# Mutations in an antibody Fv against a pyridoxamine 5'-phosphate oxidase N-terminal domain-containing protein

Our target was a pyridoxamine 5'-phosphate oxidase N-terminal domain-containing protein: MDAWTALGEGKYLLVTTFKRDGTPVATPVWVAVDGTDLVFWTVRDSWKVKRLRRDPRVEVGPSDLRGNPLGPSTAARARLLDDPTSERVRRLIQRKYGILGRLTIGGSRLRRGTKGTIGVAISQDPPPA

The starting Fv, with heavy (HC) and light (LC) chains each numbered sequentially: VH: QVQLVQSGAEVKKPGASVKVSCKASGYTSTLGSNHWVRQAPGQGLEWMGWIVPAYGLTNYAQKVQGRVTMTADTSTSTAYMDLRSLRSDDTAVYYCAREIFSAAMSVWGQGTTVTVSS VL: DIVMTQTPLSLSVTPGQPASISCKSSQSLLDINGDTSLYWYLQKPGQPPQLLIYEVSNRASGVPDRFSGSGSGTDFTLKISRVEAEDVGIYYCMQNLNFVLTFGQGTKVEIK

Predicted complex (target, then binder):
Amino acid sequence: MDAWTALGEGKYLLVTTFKRDGTPVATPVWVAVDGTDLVFWTVRDSWKVKRLRRDPRVEVGPSDLRGNPLGPSTAARARLLDDPTSERVRRLIQRKYGILGRLTIGGSRLRRGTKGTIGVAISQDPPPA
Amino acid sequence: QVQLVQSGAEVKKPGASVKVSCKASGYTSTLGSNHWVRQAPGQGLEWMGWIVPAYGLTNYAQKVQGRVTMTADTSTSTAYMDLRSLRSDDTAVYYCAREIFSAAMSVWGQGTTVTVSS
Amino acid sequence: DIVMTQTPLSLSVTPGQPASISCKSSQSLLDINGDTSLYWYLQKPGQPPQLLIYEVSNRASGVPDRFSGSGSGTDFTLKISRVEAEDVGIYYCMQNLNFVLTFGQGTKVEIK
Repeated sequence: MDAWTALGEGKYLLVTTFKRDGTPVATPVWVAVDGTDLVFWTVRDSWKVKRLRRDPRVEVGPSDLRGNPLGPSTAARARLLDDPTSERVRRLIQRKYGILGRLTIGGSRLRRGTKGTIGVAISQDPPPA
Repeated sequence: QVQLVQSGAEVKKPGASVKVSCKASGYTSTLGSNHWVRQAPGQGLEWMGWIVPAYGLTNYAQKVQGRVTMTADTSTSTAYMDLRSLRSDDTAVYYCAREIFSAAMSVWGQGTTVTVSS
Repeated sequence: DIVMTQTPLSLSVTPGQPASISCKSSQSLLDINGDTSLYWYLQKPGQPPQLLIYEVSNRASGVPDRFSGSGSGTDFTLKISRVEAEDVGIYYCMQNLNFVLTFGQGTKVEIK
């Protein structure tokens, strides 16, 4: 298992997004592997999503529950997913996190509706030629 | 590989309590749930409840609500089920089972026989 | 509680022949997320149960492809395309809707 895939198999992924002035903001998220991408599911009206709409650059690394880094970060790029792809990501996350995942996602849907959340895919950029 | 090892057989009188332990070995996540399922002699499976050790979050079957307490000690990777006010119809094999992925009971302990007789 | 009803309660099967087990729930198992939390377990003689099928139709790791699950709503089926001697035991369906779990009565499968 390569280092990239290992990030998606861990308990939490630390996703760093950037404010307009360049200030990094690190957030621990639940993560899954989807082919060659890492994917996570989050609140649509969150600051991390607002930052990603403007700037798709991220750094990713392994994390504990509280957002403490457990290893080095890697530069990558994120993209916000459409509704059908976001639903597939929800299912991947829910399956990985079991009953806790079902409780958390179900609770979020009761509070926010289906459209209140969004999937995010993270691709490892190829090295420059 | 995850393995679950349960405490040994118990013989109890009606009105007593029993506490069964379930120790996980190998890699375990505190985010997964631990279930307790019992099987009376010659009968089917009966779910008793689950606990998520990371949060101490529990849910119990209605039939045993008020008589059961499920706890976990994450430092020793051990889950416990305490069943009180025992009756003869509590005689059963008690299994612990662990969720690894997918909200399924993927790994099961060997079972603990509890016999309640006067 | 959701009642899970299995039929038949007992099967006697010639080796190599197919087997089919029905599981019906007292209410739809479709959850708020659009998923169906229906599972199949096998308990071989003298052993704890083992997971066969999760979420209606997905085989657990190491489960042979002669096992398949199907269904939706309240009606579910486990099929064994060719029964082998090692498939002997009691099969249970189980639901995990709303996080209160219930099992069917079990279906005993024997070789004749």

All structures and effects on binding were computed, not measured.

## LC Ile32Ser

We began with LC Ile32Ser, which was predicted to weaken binding sharply against the starting design, our first reference. In CDR-L1, the isoleucine had rested against target Leu110. Serine, small and polar, probably could not replace that hydrophobic contact, though the variant had no reliable bound structure to inspect.

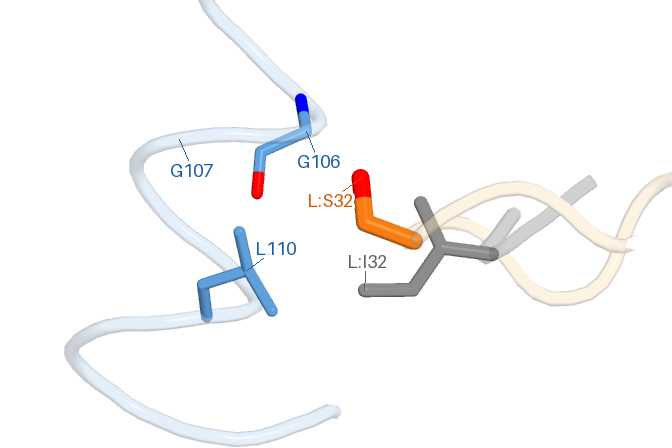
LC Ile32Ser, with the old side chain in gray, the new one in orange, and target Gly106, Gly107 and Leu110 in blue. Dashes in these pictures mark polar contacts in a single prediction; the description keeps to bonds found in a majority of the models.

## LC Ile32Ser + LC Asn33Asp

The pair LC Ile32Ser + LC Asn33Asp also weakened predicted binding greatly. In the reference, these neighbors met target Leu110 and hydrogen-bonded to target Gln94, respectively. The variant could not be placed with confidence. Adding aspartate did not rescue the serine mutation, but its own effect remained unknown.

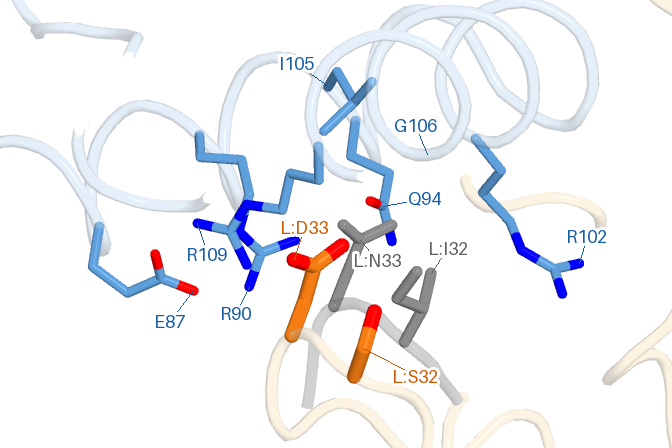
LC Ile32Ser + LC Asn33Asp, overlaid on the reference pose near target Glu87, Arg90, Gln94, Arg102 and Arg109.

## HC Leu57Trp

Over in CDR-H2, HC Leu57Trp was predicted to weaken binding severely. The leucine had only grazed target Leu103, so losing that contact hardly explained the result. The bulky indole may have lacked room, but the modelled complex was too uncertain to tell.

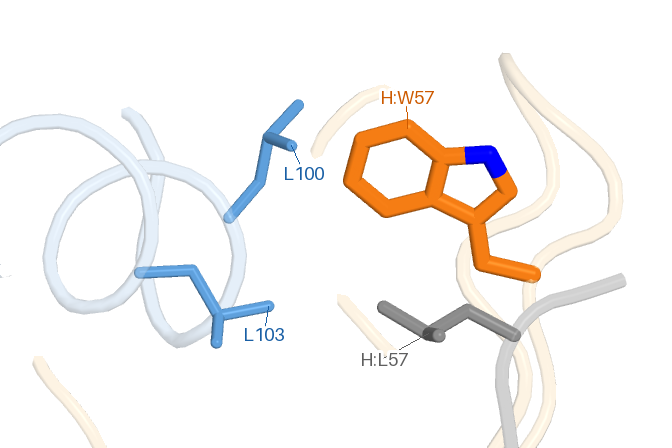
HC Leu57Trp beside target Leu100 and Leu103.

## HC Leu57Asn + HC Ser102Arg

With HC Leu57Asn + HC Ser102Arg, computed binding again weakened greatly. One mutation put a polar amide where leucine had brushed target Leu103. The other replaced a CDR-H3 serine whose backbone hydrogen-bonded to that of target Arg95. Repulsion between the arginines was plausible, but with two changes and no dependable structure, neither could be singled out.

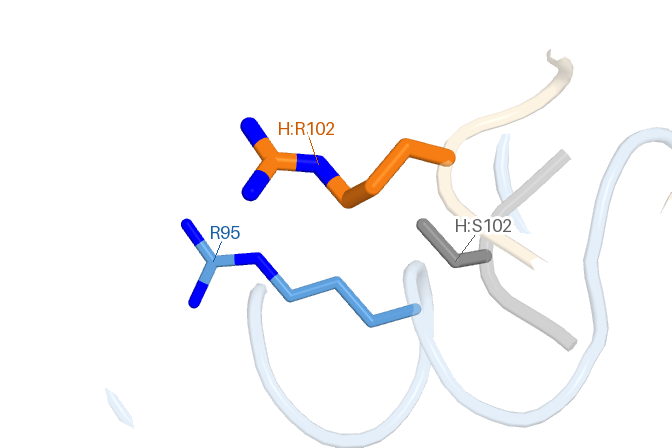
HC Ser102Arg next to target Arg95.

## HC Trp50Ile

HC Trp50Ile was predicted to weaken binding. This CDR-H2 tryptophan had lain against target Ile99 and Leu103, two nonpolar helix residues. Isoleucine kept the hydrophobic character but probably lacked the ring's reach and breadth. How this variant sat on the target was unclear.

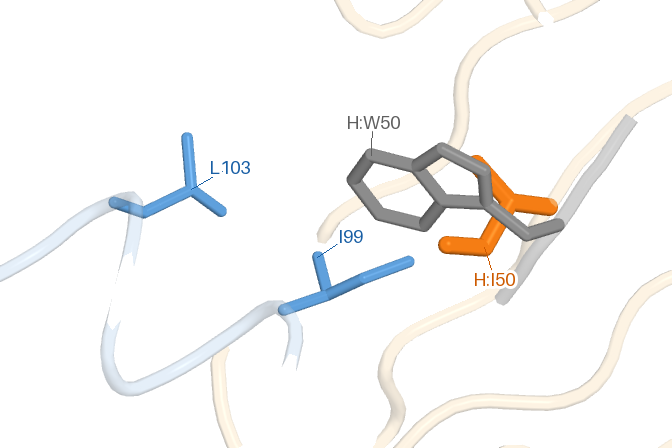
HC Trp50Ile, superimposed on the reference pose with target Ile99 and Leu103.

## HC Val52Ile + LC Ser37Tyr

Together, HC Val52Ile + LC Ser37Tyr were predicted to strengthen binding. In CDR-H2, valine had made no lasting contact, whereas isoleucine, one carbon larger, reached target Leu100. In CDR-L1, serine's hydrogen bond to target Arg102 gave way to tyrosine packing against that residue, a common pairing of aromatic ring and arginine.

Elsewhere, HC Ala103 lost target Ile99, LC Ile32 lost its packing with target Leu110, and LC Asn33 lost its hydrogen bond to target Gln94. The new packing apparently outweighed these losses, though neither mutation was tested alone. Both were carried forward as the new reference.

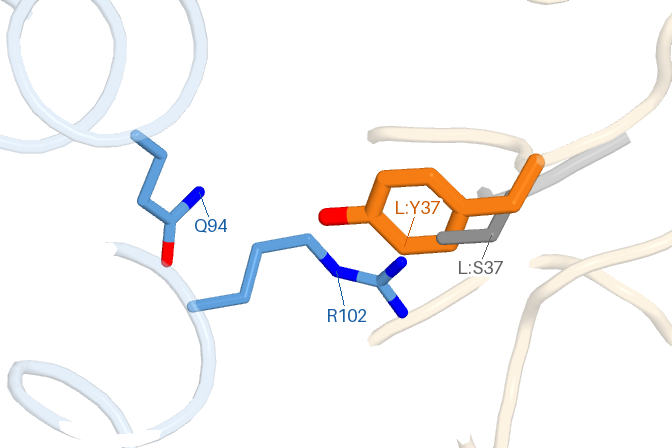
LC Ser37Tyr with target Gln94 and Arg102.

## HC Tyr27Arg

HC Tyr27Arg left predicted binding about the same and was not kept. The CDR-H1 tyrosine had only skimmed target Lys11, and arginine found no steady partner, suggesting a peripheral position. HC Trp50 also lost contact with target Leu103, at no evident cost.

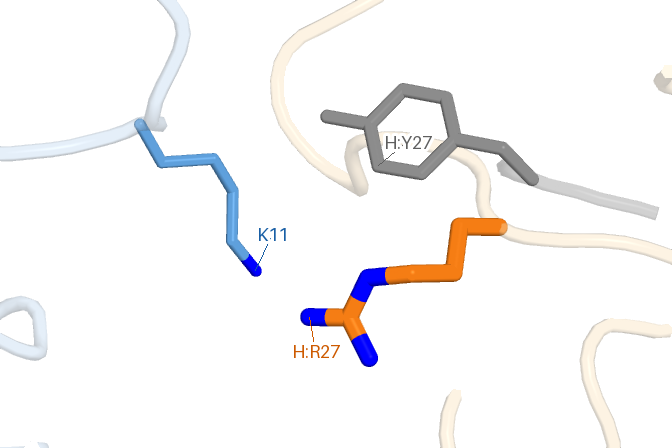
HC Tyr27Arg and target Lys11.

## HC Ser33Val + LC Phe99Asp

For HC Ser33Val + LC Phe99Asp, the prediction was much weaker binding. HC Ser33 had scarcely reached target Ile99, but LC Phe99, in CDR-L3, had nestled against target Ile99, Arg102 and Leu103. A carboxylate would probably be costly to bury in that largely nonpolar patch. Still, no trustworthy arrangement emerged, and the valine may have contributed.

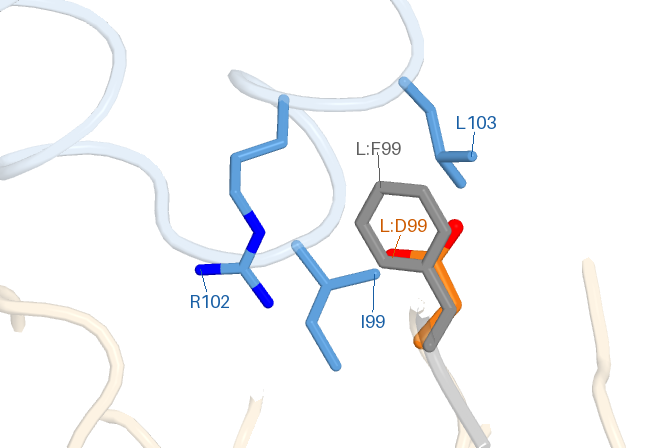
LC Phe99Asp among target Ile99, Arg102 and Leu103.

## HC Ser33Ala

HC Ser33Ala made essentially no difference to computed binding. Like serine, alanine at this CDR-H1 position only brushed target Ile99. HC Trp50 lost target Leu103, and HC Glu99 lost its hydrogen bond to the backbone of target Gly98. The reference stayed as it was.

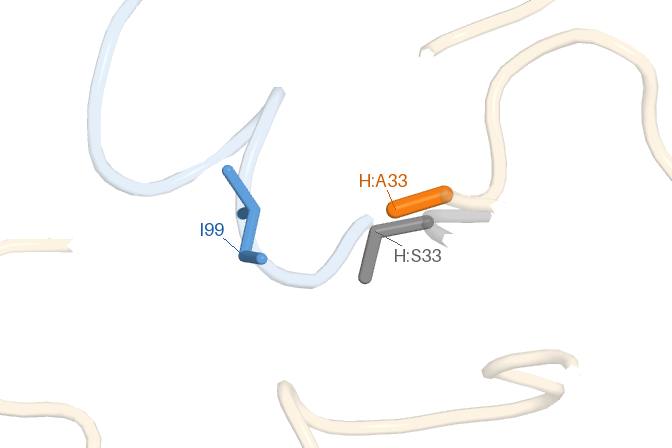
HC Ser33Ala near target Ile99.

## HC Gly32Leu

One position earlier, HC Gly32Leu strengthened predicted binding. Glycine had made no steady contact, while leucine settled against target Tyr97, probably burying more nonpolar surface. HC Tyr55 also gained a hydrogen bond to target Tyr12, and HC Glu99 lost its bond to the backbone of target Gly98. The leucine joined the reference.

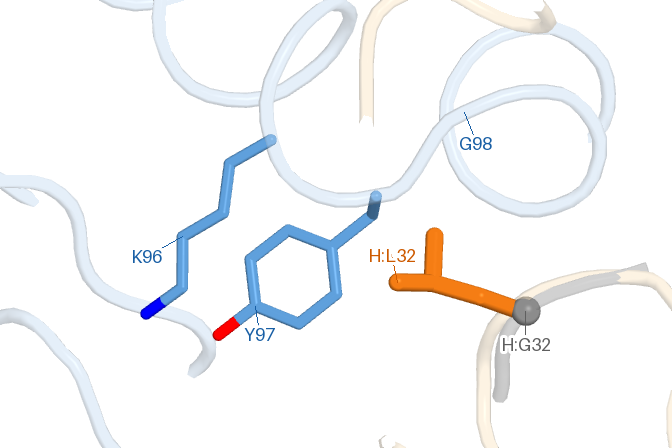
HC Gly32Leu with target Lys96, Tyr97 and Gly98.

## HC Ser33Ala beside HC Leu32

On this new reference, HC Ser33Ala was predicted to strengthen binding, and it was kept. Alanine still made only glancing contact with target Ile99. Meanwhile, HC Ala103 gained packing against target Gly98, and HC Tyr55 lost its bond to target Tyr12.

Those contacts did not clearly explain the gain. The same mutation had been neutral beside glycine, so perhaps alanine helped the loop accommodate the leucine. Its value depended on its neighbor.

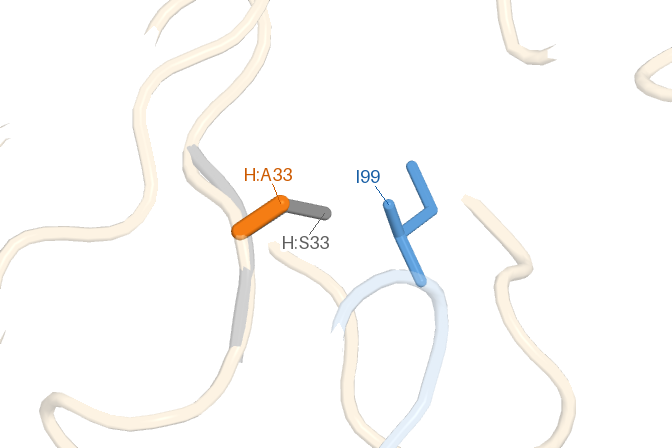
HC Ser33Ala shown with target Ile99.

## HC Ser102Trp

Modelled binding weakened with HC Ser102Trp. Tryptophan leaned on target Arg95, but the backbone hydrogen bond to that residue disappeared, as did the contact between HC Ala103 and target Gly98. The large ring may have pushed CDR-H3 out of its close fit.

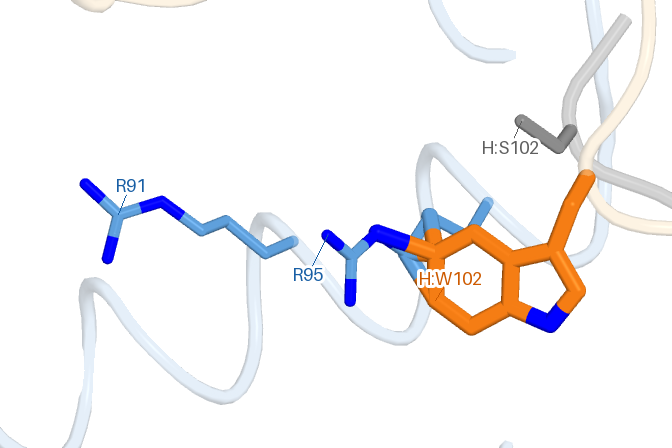
HC Ser102Trp beside target Arg91 and Arg95.

## HC Glu99Thr + LC Ile32Asp

The combination HC Glu99Thr + LC Ile32Asp was predicted to weaken binding drastically. The CDR-H3 glutamate had fitted against target Gly98 and Ile99 and hydrogen-bonded to the latter's backbone, which threonine was probably too short to reach. LC Ile32 by then only grazed target Arg109. Any attraction between aspartate and that arginine was evidently insufficient, but the bound structure was uncertain and the two effects could not be separated.

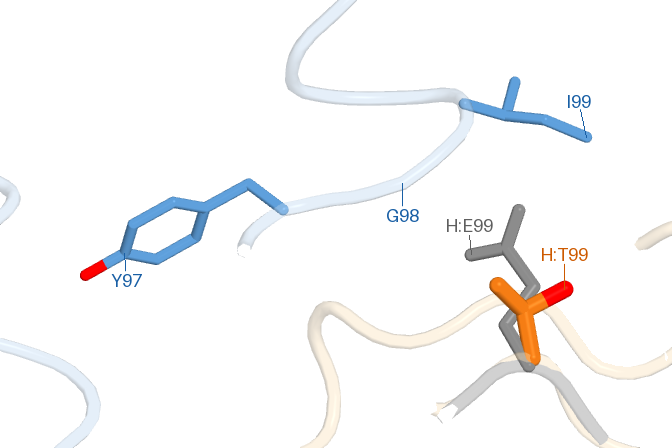
HC Glu99Thr, overlaid on the reference pose with target Tyr97, Gly98 and Ile99.

## LC Phe99Leu

LC Phe99Leu weakened computed binding. Leucine preserved the contacts with target Ile99 and Leu103 but lost the one with target Arg102. Hydrophobicity alone therefore seemed insufficient here, and a flat aromatic ring was probably what engaged the arginine.

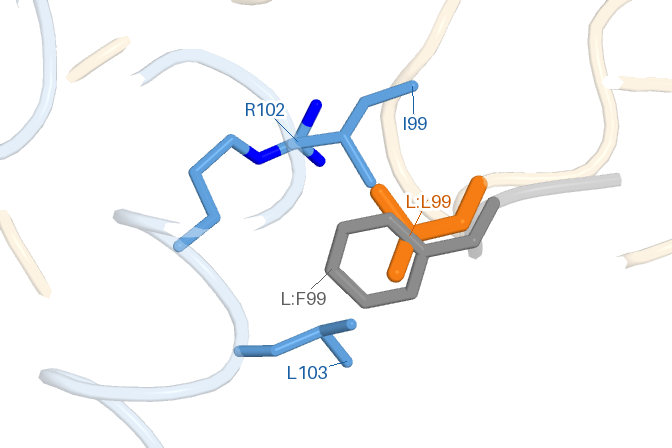
LC Phe99Leu with target Ile99, Arg102 and Leu103.

## HC Leu31Asp

Back in CDR-H1, HC Leu31Asp was predicted to weaken binding. Leucine had sat among target Lys11, Tyr12, Tyr97 and Leu100. Aspartate hydrogen-bonded to target Tyr12 but kept packing only against target Leu100. The new bond probably could not repay the lost nonpolar contact and the cost of stripping water from a charge.

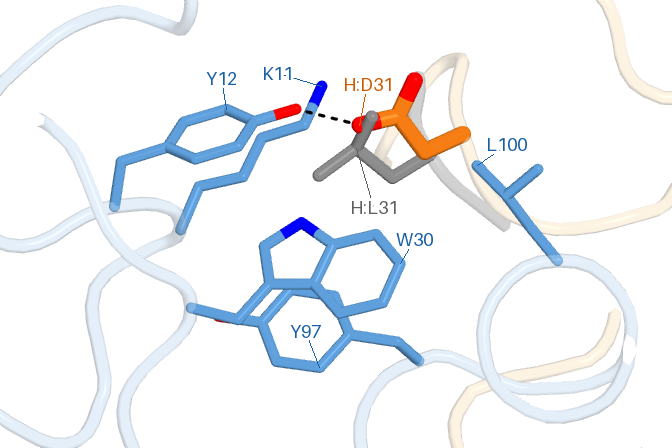
HC Leu31Asp among target Lys11, Tyr12, Trp30, Tyr97 and Leu100.

## HC Ser102Leu

With HC Ser102Leu, binding was likewise expected to weaken. Leucine lost the backbone bond to target Arg95 and made no lasting contact in return. HC Ser29 also lost target Lys11, although HC Tyr55 regained its bond to target Tyr12. Together with the tryptophan and arginine variants, this suggested that the position suited a small residue.

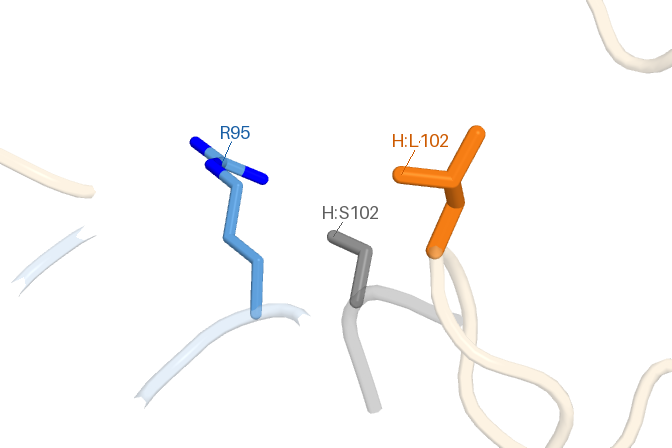
HC Ser102Leu near target Arg95.

## LC Phe99Tyr

Predicted binding held roughly steady with LC Phe99Tyr. Tyrosine retained the contacts with target Ile99, Arg102 and Leu103, supporting the idea that the ring mattered. LC Asn33 traded its backbone hydrogen bond with target Arg91 for packing against target Arg90, with which LC Asp35 also formed a salt bridge. These shifts brought no clear benefit, and phenylalanine stayed.

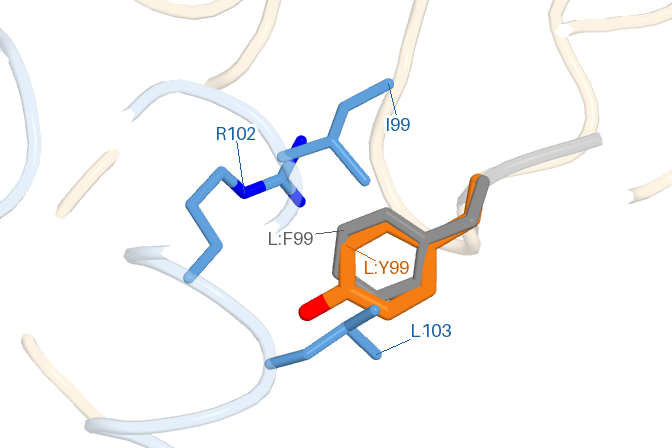
LC Phe99Tyr beside target Ile99, Arg102 and Leu103.

## HC Gly32Leu + HC Ser33Ala + HC Val52Ile + LC Ser37Tyr

The best design carried these four mutations. Its interface was modelled with confidence, and it was predicted to bind far more strongly than the starting Fv.

Its sequence: VH: QVQLVQSGAEVKKPGASVKVSCKASGYTSTLLANHWVRQAPGQGLEWMGWIIPAYGLTNYAQKVQGRVTMTADTSTSTAYMDLRSLRSDDTAVYYCAREIFSAAMSVWGQGTTVTVSS VL: DIVMTQTPLSLSVTPGQPASISCKSSQSLLDINGDTYLYWYLQKPGQPPQLLIYEVSNRASGVPDRFSGSGSGTDFTLKISRVEAEDVGIYYCMQNLNFVLTFGQGTKVEIK

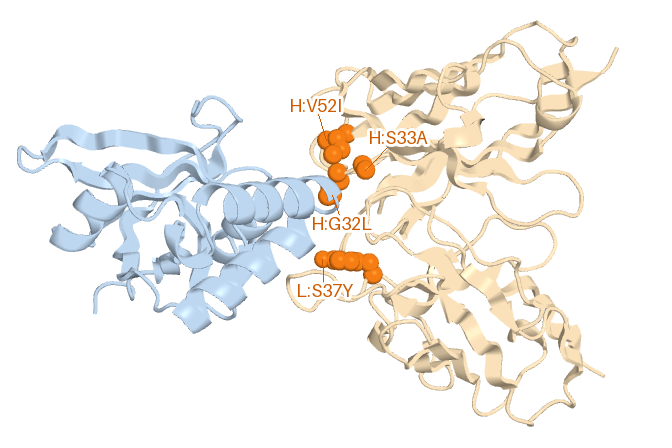
The whole complex, with the target in pale blue, the binder in pale orange, and side chains that differ from the start as orange spheres.

So what did this target want? The predictions favored nonpolar cover over the helical residues Tyr97, Ile99, Leu100 and Leu103 of the target. That came from leucines at HC 31 and 32, isoleucine at HC 52, HC Trp50 and HC Tyr55, and phenylalanine or tyrosine at LC 99. Alanine was preferred at HC 33 once leucine preceded it.

Around that core, the favored design kept HC Glu99 and the small HC Ser102 bonded to the target's backbone, while LC Tyr37 lay against target Arg102 and hydrogen-bonded to target Gln94. The acidic LC Asp35 and LC Glu55 formed salt bridges with target Arg91 and Arg95, respectively, though neither was varied.

The predictions argued against extra bulk at HC 57 or HC 102, losing the ring at HC 50 or LC 99, and aspartate at HC 31. At least in the starting design, they also strongly favored isoleucine over serine at LC 32.